# Mutations in a minibinder against S-ribosylhomocysteine lyase

The target is S-ribosylhomocysteine lyase from Actinomycetes.

Target sequence: MTDTPQKMNVESFNLDHRAVAAPFVRIADRKELPGGDVLVKYDVRFKQPNVEHLEMPTVHSLEHMLAEHLRNHTDALIDFSPMGCQTGFYALMLNVETEDFLEILEKGLNDVLNATEVPAANEVQCGWGESHSLEGAKEAARELLSKRAEWNQVMAA

Starting binder: QRTYDFSDRAGREEGRADLLAIFRRREGPDYDPKYLDRYFDRLDAEELAIIVAEVQAMDADHRARFQ

The predicted pose of the binder on its target:
């Protein structure tokens, strides 16, 4: 019992919101499982908490697109789901550490930019009419990709 | 609320079916079961219990938002 993986946790809920600089990618939770596998939940944060949020059609389209597109680049994505605050997504990964996840995410976001449609867009989503936005998803993906070099800098400089 | 016996084949089939239903409902009927098959059968019962519970918790939050 030497070092714990909690050094990889970022306490975003306890941080001064001025000190957090979205967009970023951080480990929200990391568990070493009894069988030796590692389960990592990544926080993929698009928008500054408590300042702005993604529109719901954009959130819904990104959910569908990234759930499909990320799986073109990894066998290890268990689940990809939006946060209730609409500022980001959780990606639940099996045996994928941060540097590999960042490469997978970058490739998936590039697939969003190149896509011509949102997968499985025919589900009734929120009851507010139009429930998807391909262009909104591309705008969000472009913005996140534009900050690629800063993804693992959760704290503002 | 649903409990599974992942040391038992029938329990594993129940958990697998419930995960597949979650992913198809959220991602559409074209969700490929191979994504689940890549990890499900090789994980032991305790690992599956943890992973299935996490997916179900994320699904409960999703359903509360998108009804």
């Amino acid at each position: 019992m030497t070092d714990t993986p909690q050094k990889m946790n970022v306490e975003s809920f306890n941080l001064d919101h001025r000190a957090v600089a979205a967009p970023f990618v951080r480990i929200a939770d990391r568990k070493e499982l009894p069988g030796g596998d590692v389960l990592v939940k990544y926080d993929v944060r698009f928008k500054q908490p408590n300042v702005e949020h993604l529109e719901m059609p954009t959130v819904h389209s990104l959910e569908h697109m990234l759930a499909e597109h990320l799986r073109n680049h990894t066998d290890a994505l268990i689940d990809f789901s939006p946060m209730g605050c609409q500022t980001g997504f959780y990606a639940l990964m099996l045996n994928v550490e941060t540097e590999d996840f960042l490469e997978i995410l970058e490739k998936g976001l590039n697939d969003v930019l190149n896509a011509t449609e949102v997968p499985a867009a025919n589900e009734v989503q929120c009851g507010w009419g139009e429930s998807h936005s391909l262009e909104g998803a591309k705008e969000a993906a472009r913005e996140l990709l534009s900050k690629r070099a800063e993804w693992n800098q959760v704290m503002a400089a | 609320q649903r409990t599974y016996d992942f040391s038992d084949r029938a329990g594993r089939e129940e958990g697998r079916a419930d995960l597949l239903a979650i992913f198809r409902r959220r991602e559409g009927p074209d969700y490929d079961p191979k994504y689940l098959d890549r990890y499900f059968d090789r994980l032991d019962a305790e690992e599956l219990a943890i992973i299935v519970a996490e997916v179900q918790a994320m699904d409960a939050d999703h359903r509360a938002r998108f009804q």

All structures and outcomes here are computed predictions, not laboratory measurements.

## E54A

The starting binder is the first baseline. Its E54, on helix 3, lies against target K41 and L92 and forms a salt bridge with the lysine. Mutation to alanine is predicted to be neutral, so the baseline stays. A54 only grazes target L39 and L92, which suggests that the salt bridge adds little net benefit.

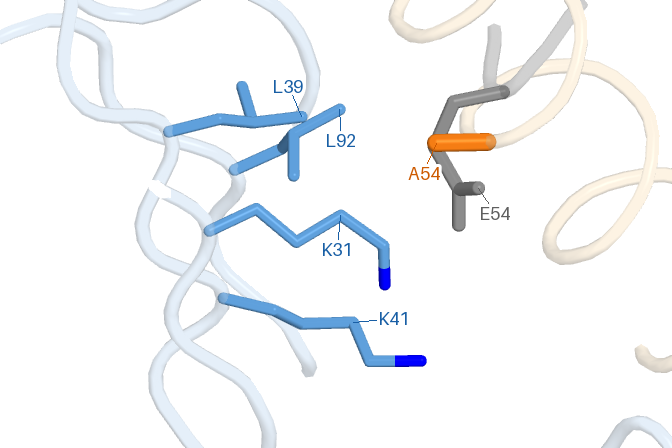
E54A beside target K31, L39, K41 and L92, with the old side chain gray, the new one orange and target residues blue. Each close-up shows one of several predicted models, with close polar atoms joined by dashes; only those that persist from model to model count as bonds in the text.

## E47F

Binder E47, on helix 3, touches target L33, G35 and D37 and hydrogen bonds to the backbone of G35 and D37, close to the negative charge of D37. With phenylalanine here, predicted affinity falls sharply.

F47 retains only L33. Binder R42 also loses its salt bridge to target D37, and binder I51 loses target L33. The rigid ring probably crowds the site and displaces its neighbors.

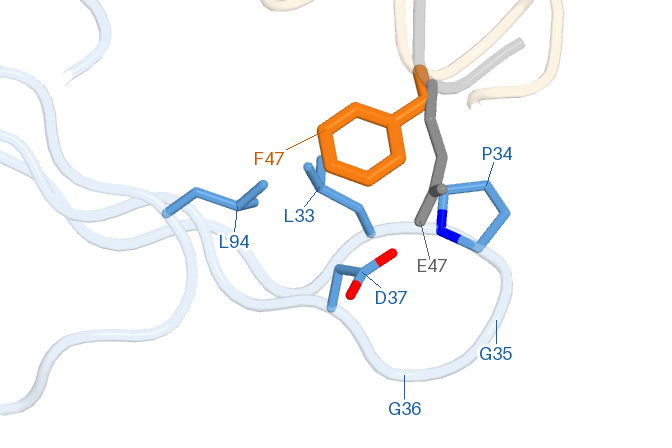
E47F with target L33, P34, G35, D37 and L94.

## E47K

This design reverses the charge of the same glutamate, next to target D37. It scores about level with the baseline and is not kept.

K47 touches target L33 and P34, hydrogen bonds to the P34 backbone and pairs with D37. Binder R42 loses its own bridge to D37, so one ion pair may simply replace another.

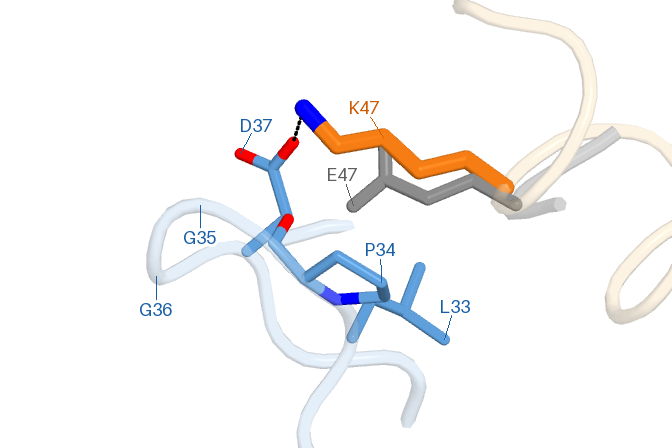
E47K and the target stretch from L33 to D37.

## E47A

Alanine removes both the charge of binder E47 and its means of hydrogen bonding to the backbone of target G35 and D37. The mutation is predicted to be beneficial and enters the baseline.

A47 touches only target L33, while binder L43 now reaches target D37. A likely explanation is that a methyl group relieves the repulsion between carboxylates without crowding the site, outweighing the lost hydrogen bonds.

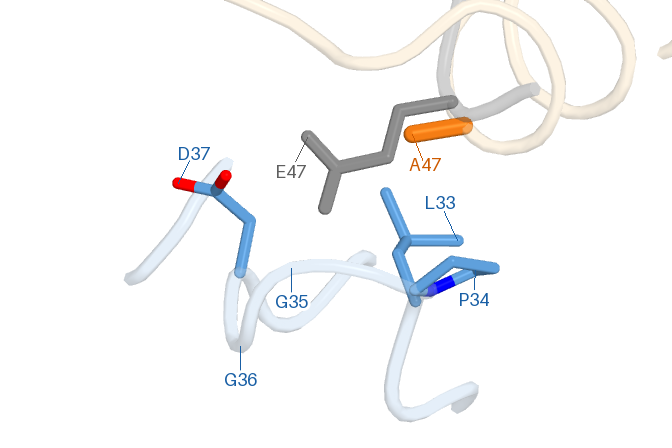
E47A next to target L33, P34, G35 and D37.

## M58Y

Binder M58, on helix 3, rests against target K41, D79 and L92. The tyrosine design scores below the baseline.

Y58 contacts target S81 instead. Binder E54 gains a salt bridge to target K31 but no longer packs against K41. Flexible methionine seems to follow this strand surface better than a flat ring does.

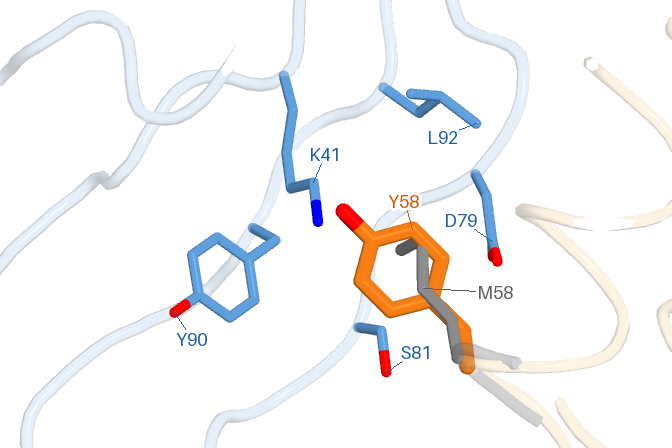
M58Y among target K41, D79, S81, Y90 and L92.

## A47V

Valine adds two methyl groups to binder A47, whose partner is target L33. This is predicted to be strongly deleterious, and alanine stays.

V47 reaches target L33 and P34, but despite gains elsewhere, binder R42 and L43 lose target D37 and binder I51 loses L33. The pattern resembles E47F. Branched or rigid bulk probably fits poorly here, whereas glutamate and lysine can bend away.

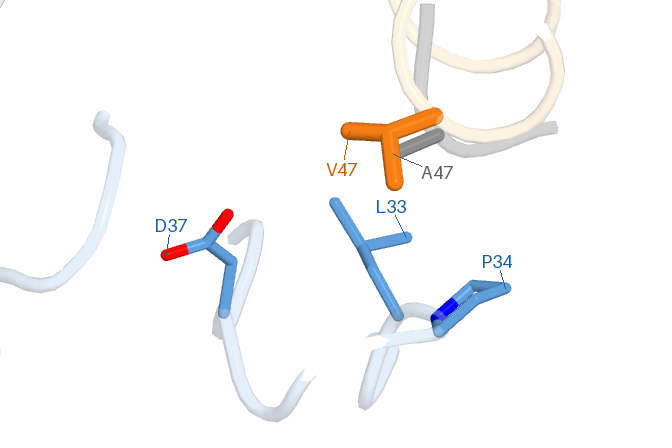
A47V with target L33, P34 and D37.

## E46A

Binder E46, early in helix 3, leans on target P34. Shortening it to alanine is predicted to be tolerated, with no gain to carry forward. A46 still meets P34, so that contact apparently needs neither length nor charge.

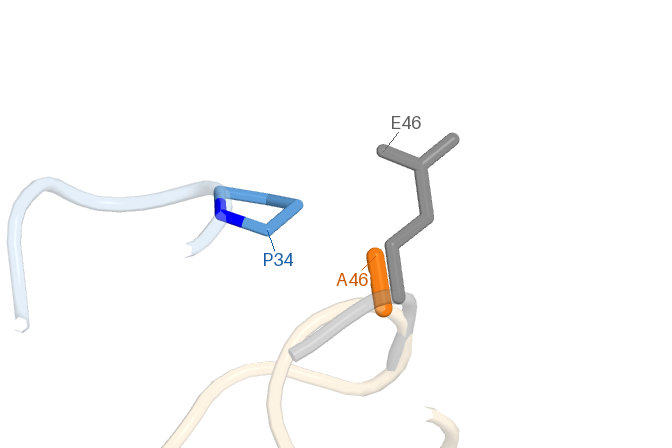
E46A beside target P34.

## F66E

Near the end of helix 3, binder F66 covers target M56, P82, M83 and G84. Replacing it with glutamate leaves predicted affinity about the same, and the baseline holds.

E66 only brushes target M56 and H60. Elsewhere, binder R26 gains packing against target E63 and S81, and binder M58 against S81. These gains may compensate, or the ring may matter less than its contacts imply.

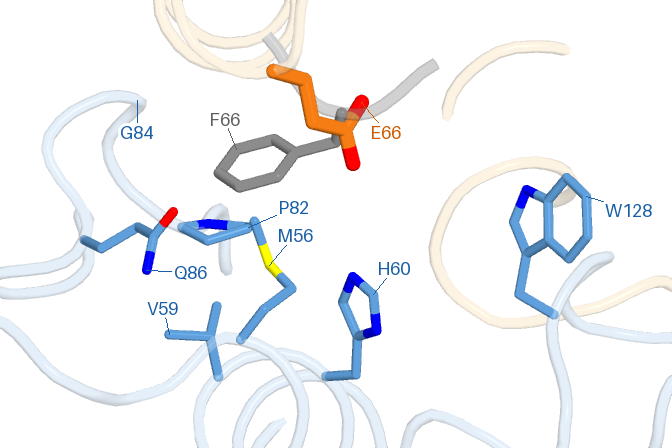
F66E near target M56, H60, P82 and G84.

## R38V+Y39F

Both mutations are on binder helix 2, where R38 forms a salt bridge with target D75 and Y39 lies against target I78 and L94. Together they are predicted to be neutral, and neither is kept.

V38 hardly reaches D75. F39 keeps the tyrosine's partners and adds target A76, while binder L43 picks up L94. Extra nonpolar contact could offset the lost bridge, or both changes could be unimportant.

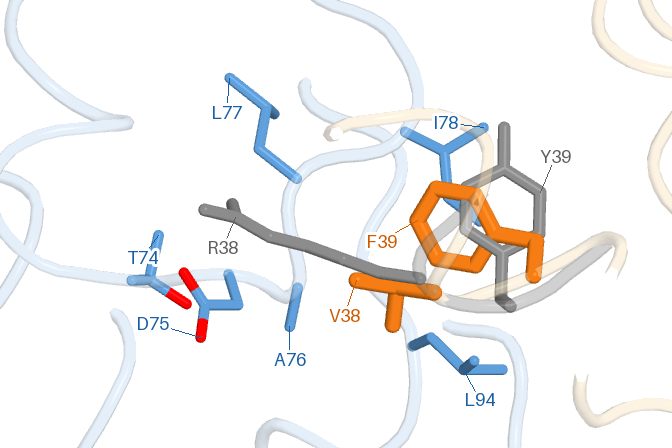
R38V+Y39F with target D75, A76, I78 and L94.

## G28M

Binder G28 sits in a loop, in marginal contact with target A120. The methionine design scores alongside the baseline, so glycine remains.

M28 reaches target H64, A67 and E68, binder F23 gains target I78, and binder E27 hydrogen bonds to the backbone of target F80. The contacts do not explain why this brings no benefit.

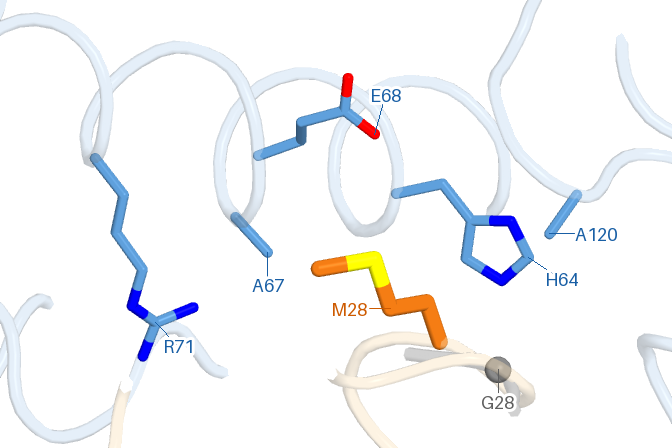
G28M among target H64, A67, E68 and A120.

## I51Y

Binder I51, on helix 3, nestles among target L33, L39 and I78. Tyrosine in its place is predicted to be severely damaging.

Y51 holds only I78, and binder E54 loses its packing against target K41 and L92. New polar contacts elsewhere do not rescue the design. This hydrophobic patch probably suits a compact aliphatic group and cannot accommodate a long ring with a polar tip.

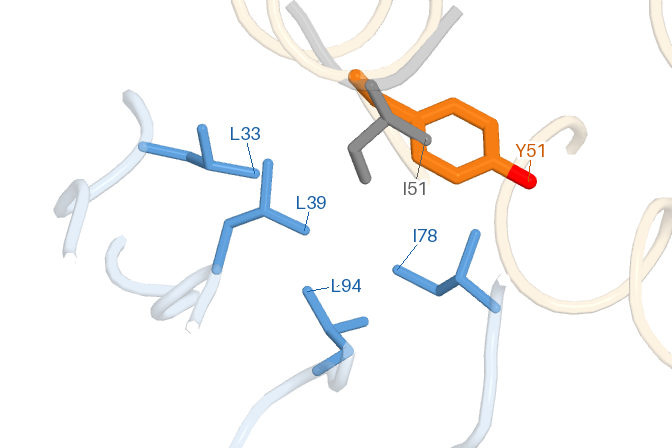
I51Y against target L33, L39, I78 and L94.

## Y39F

This time binder Y39, which contacts target I78 and L94, loses its hydroxyl with no accompanying mutation. Predicted affinity is essentially unchanged, and tyrosine stays.

F39 keeps I78 but not L94, with mixed gains and losses elsewhere. As in the paired design, the hydroxyl looks dispensable.

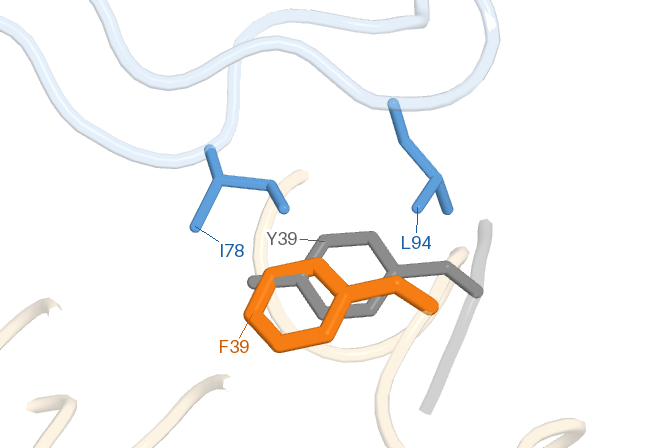
Y39F beside target I78 and L94.

## R65L

Binder R65, late in helix 3, touches only target G84. With leucine here, predicted affinity rises, and this design becomes the baseline.

L65 contacts target M56, P82, G84 and Q86. Its binder neighbor F66 gives up target M83 and G84 and gains H60. Leucine plausibly covers the nonpolar surfaces of M56 and P82 better than a charged arginine can.

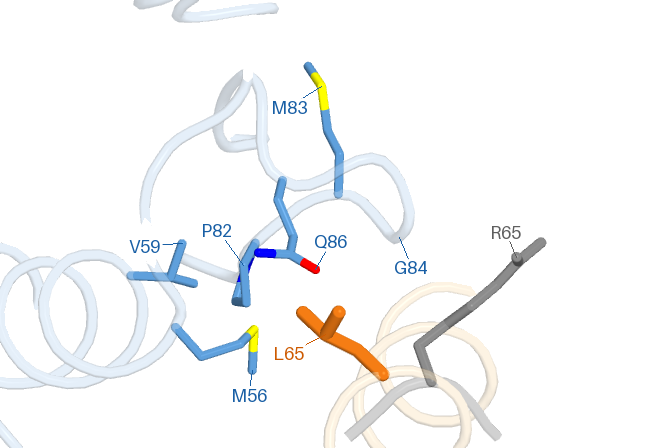
R65L with target M56, P82, G84 and Q86.

## R26K+D61E

Binder R26, on helix 1, has a salt bridge to target D79, a hydrogen bond to S81 and a backbone hydrogen bond to H64. Binder D61, on helix 3, has no lasting target contact. These two charge-preserving mutations are together predicted to be advantageous, and both join the baseline.

K26 keeps the arginine's interactions. E61 reaches target M83 and G84 and hydrogen bonds to the G84 backbone, while binder M58 gains target S81. Glutamate's extra reach is an appealing explanation, but neither mutation is tested alone, so the credit belongs to the pair.

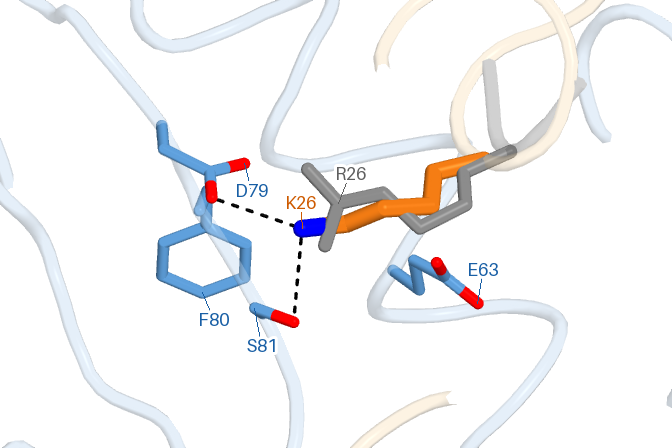
R26K with target E63, D79, F80 and S81.

## Y39H

Histidine puts a smaller, more polar ring at binder Y39, against target I78 and L94. The change is predicted to be tolerated but is not adopted.

H39 keeps L94 and trades I78 for a hydrogen bond to the backbone of target D75. Given the similar result with phenylalanine, this position seems to accept various rings.

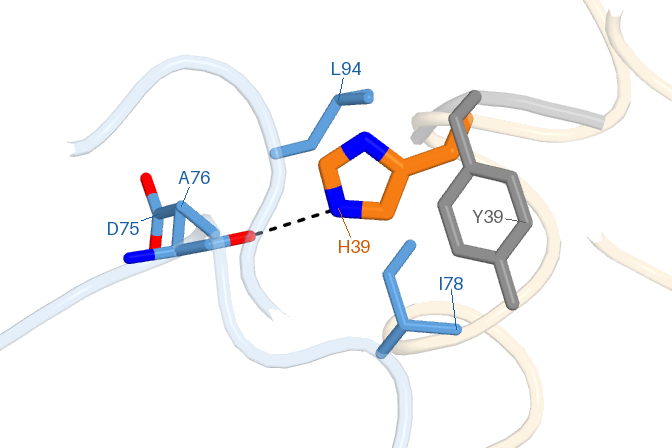
Y39H near target D75, A76, I78 and L94.

## R38T

Threonine replaces binder R38, the salt bridge partner of target D75. The design scores neither clearly above nor below the baseline, which stands.

T38 is almost out of reach of D75. Together with R38V+Y39F, this suggests that the bridge contributes little, as is common for ion pairs that compete with water.

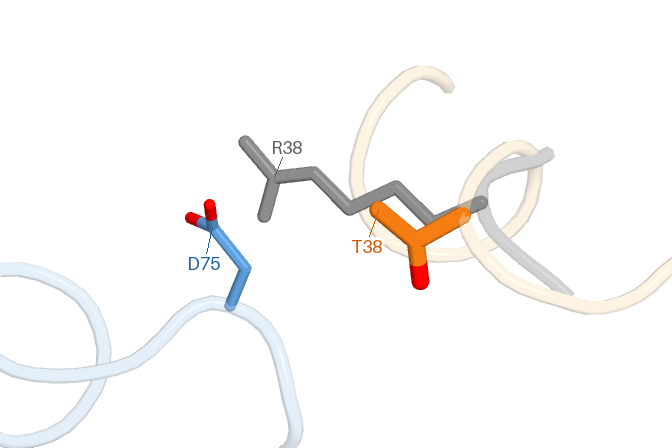
R38T beside target D75.

## D44P

Binder D44, in the loop before helix 3, skims target P34 and G35. Proline is predicted to be neutral and is not carried forward.

P44 is just as peripheral, while binder A47 gains target P34 and binder I50 loses target K31. The loop apparently accepts a more restricted backbone without profiting from it.

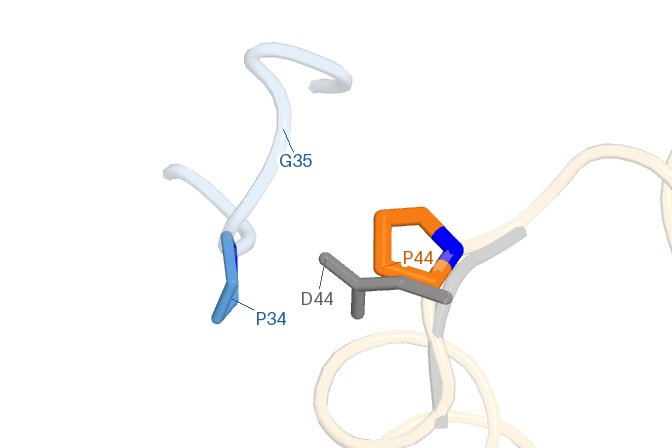
D44P near target P34 and G35.

## E27G+Y35T

Binder E27, on helix 1, touches target A67 and forms a salt bridge with R71, though it lies near the like charge of D79. Binder Y35, on helix 2, also rests on R71. Mutating them to glycine and threonine is predicted to be deleterious, so both original residues stay.

G27 makes only glancing contact with target A120, as does T35 with D75. Binder Y31 now meets R71, and binder K26 trades its hydrogen bond to target S81 for one to the F80 backbone. Losing the original partners of R71 may be the cost, and glycine may also loosen the helix, but the two mutations cannot be separated.

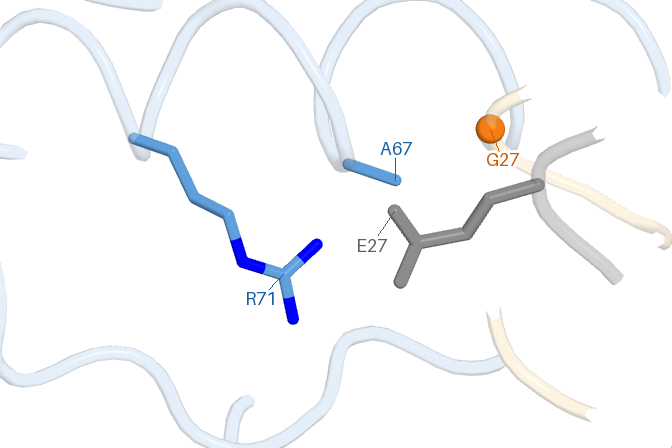
E27G with target A67 and R71.

## The final design: R26K+E47A+D61E+R65L

The best design overall carries these four mutations. Its predicted affinity is far above that of the starting binder, and its interface is modelled with confidence.

Final sequence: QRTYDFSDRAGREEGRADLLAIFRRKEGPDYDPKYLDRYFDRLDAEALAIIVAEVQAMDAEHRALFQ

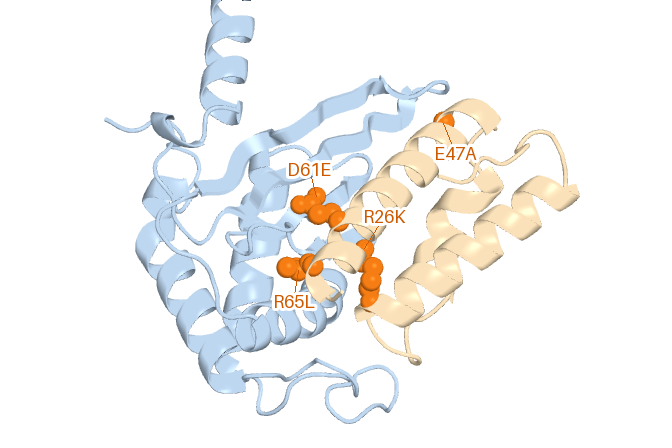
The whole final complex, with the target pale blue, the binder pale orange and the side chains that differ from the start shown as orange spheres.

## What this target wants from a binder

The predictions favor closely fitting nonpolar side chains along binder helix 3: alanine at 47 beside target L33, isoleucine at 51 against L33, L39 and I78, flexible methionine at 58 across the strands, and leucine at 65 against M56 and P82. They disfavor phenylalanine or valine at 47 and tyrosine at 51 or 58, so shape appears to matter as much as hydrophobicity.

Among polar residues, they favor the combination of binder K26, facing target D79, and binder E61, reaching the target G84 backbone. They also argue against removing binder E27 and Y35 together from around target R71.

Binder positions 28, 38, 39, 44, 46, 54 and 66 accept the substitutions tried without a clear predicted gain or loss. Some of those remove a salt bridge and others add packing, so a visible contact alone is a poor guide to what the predictions reward.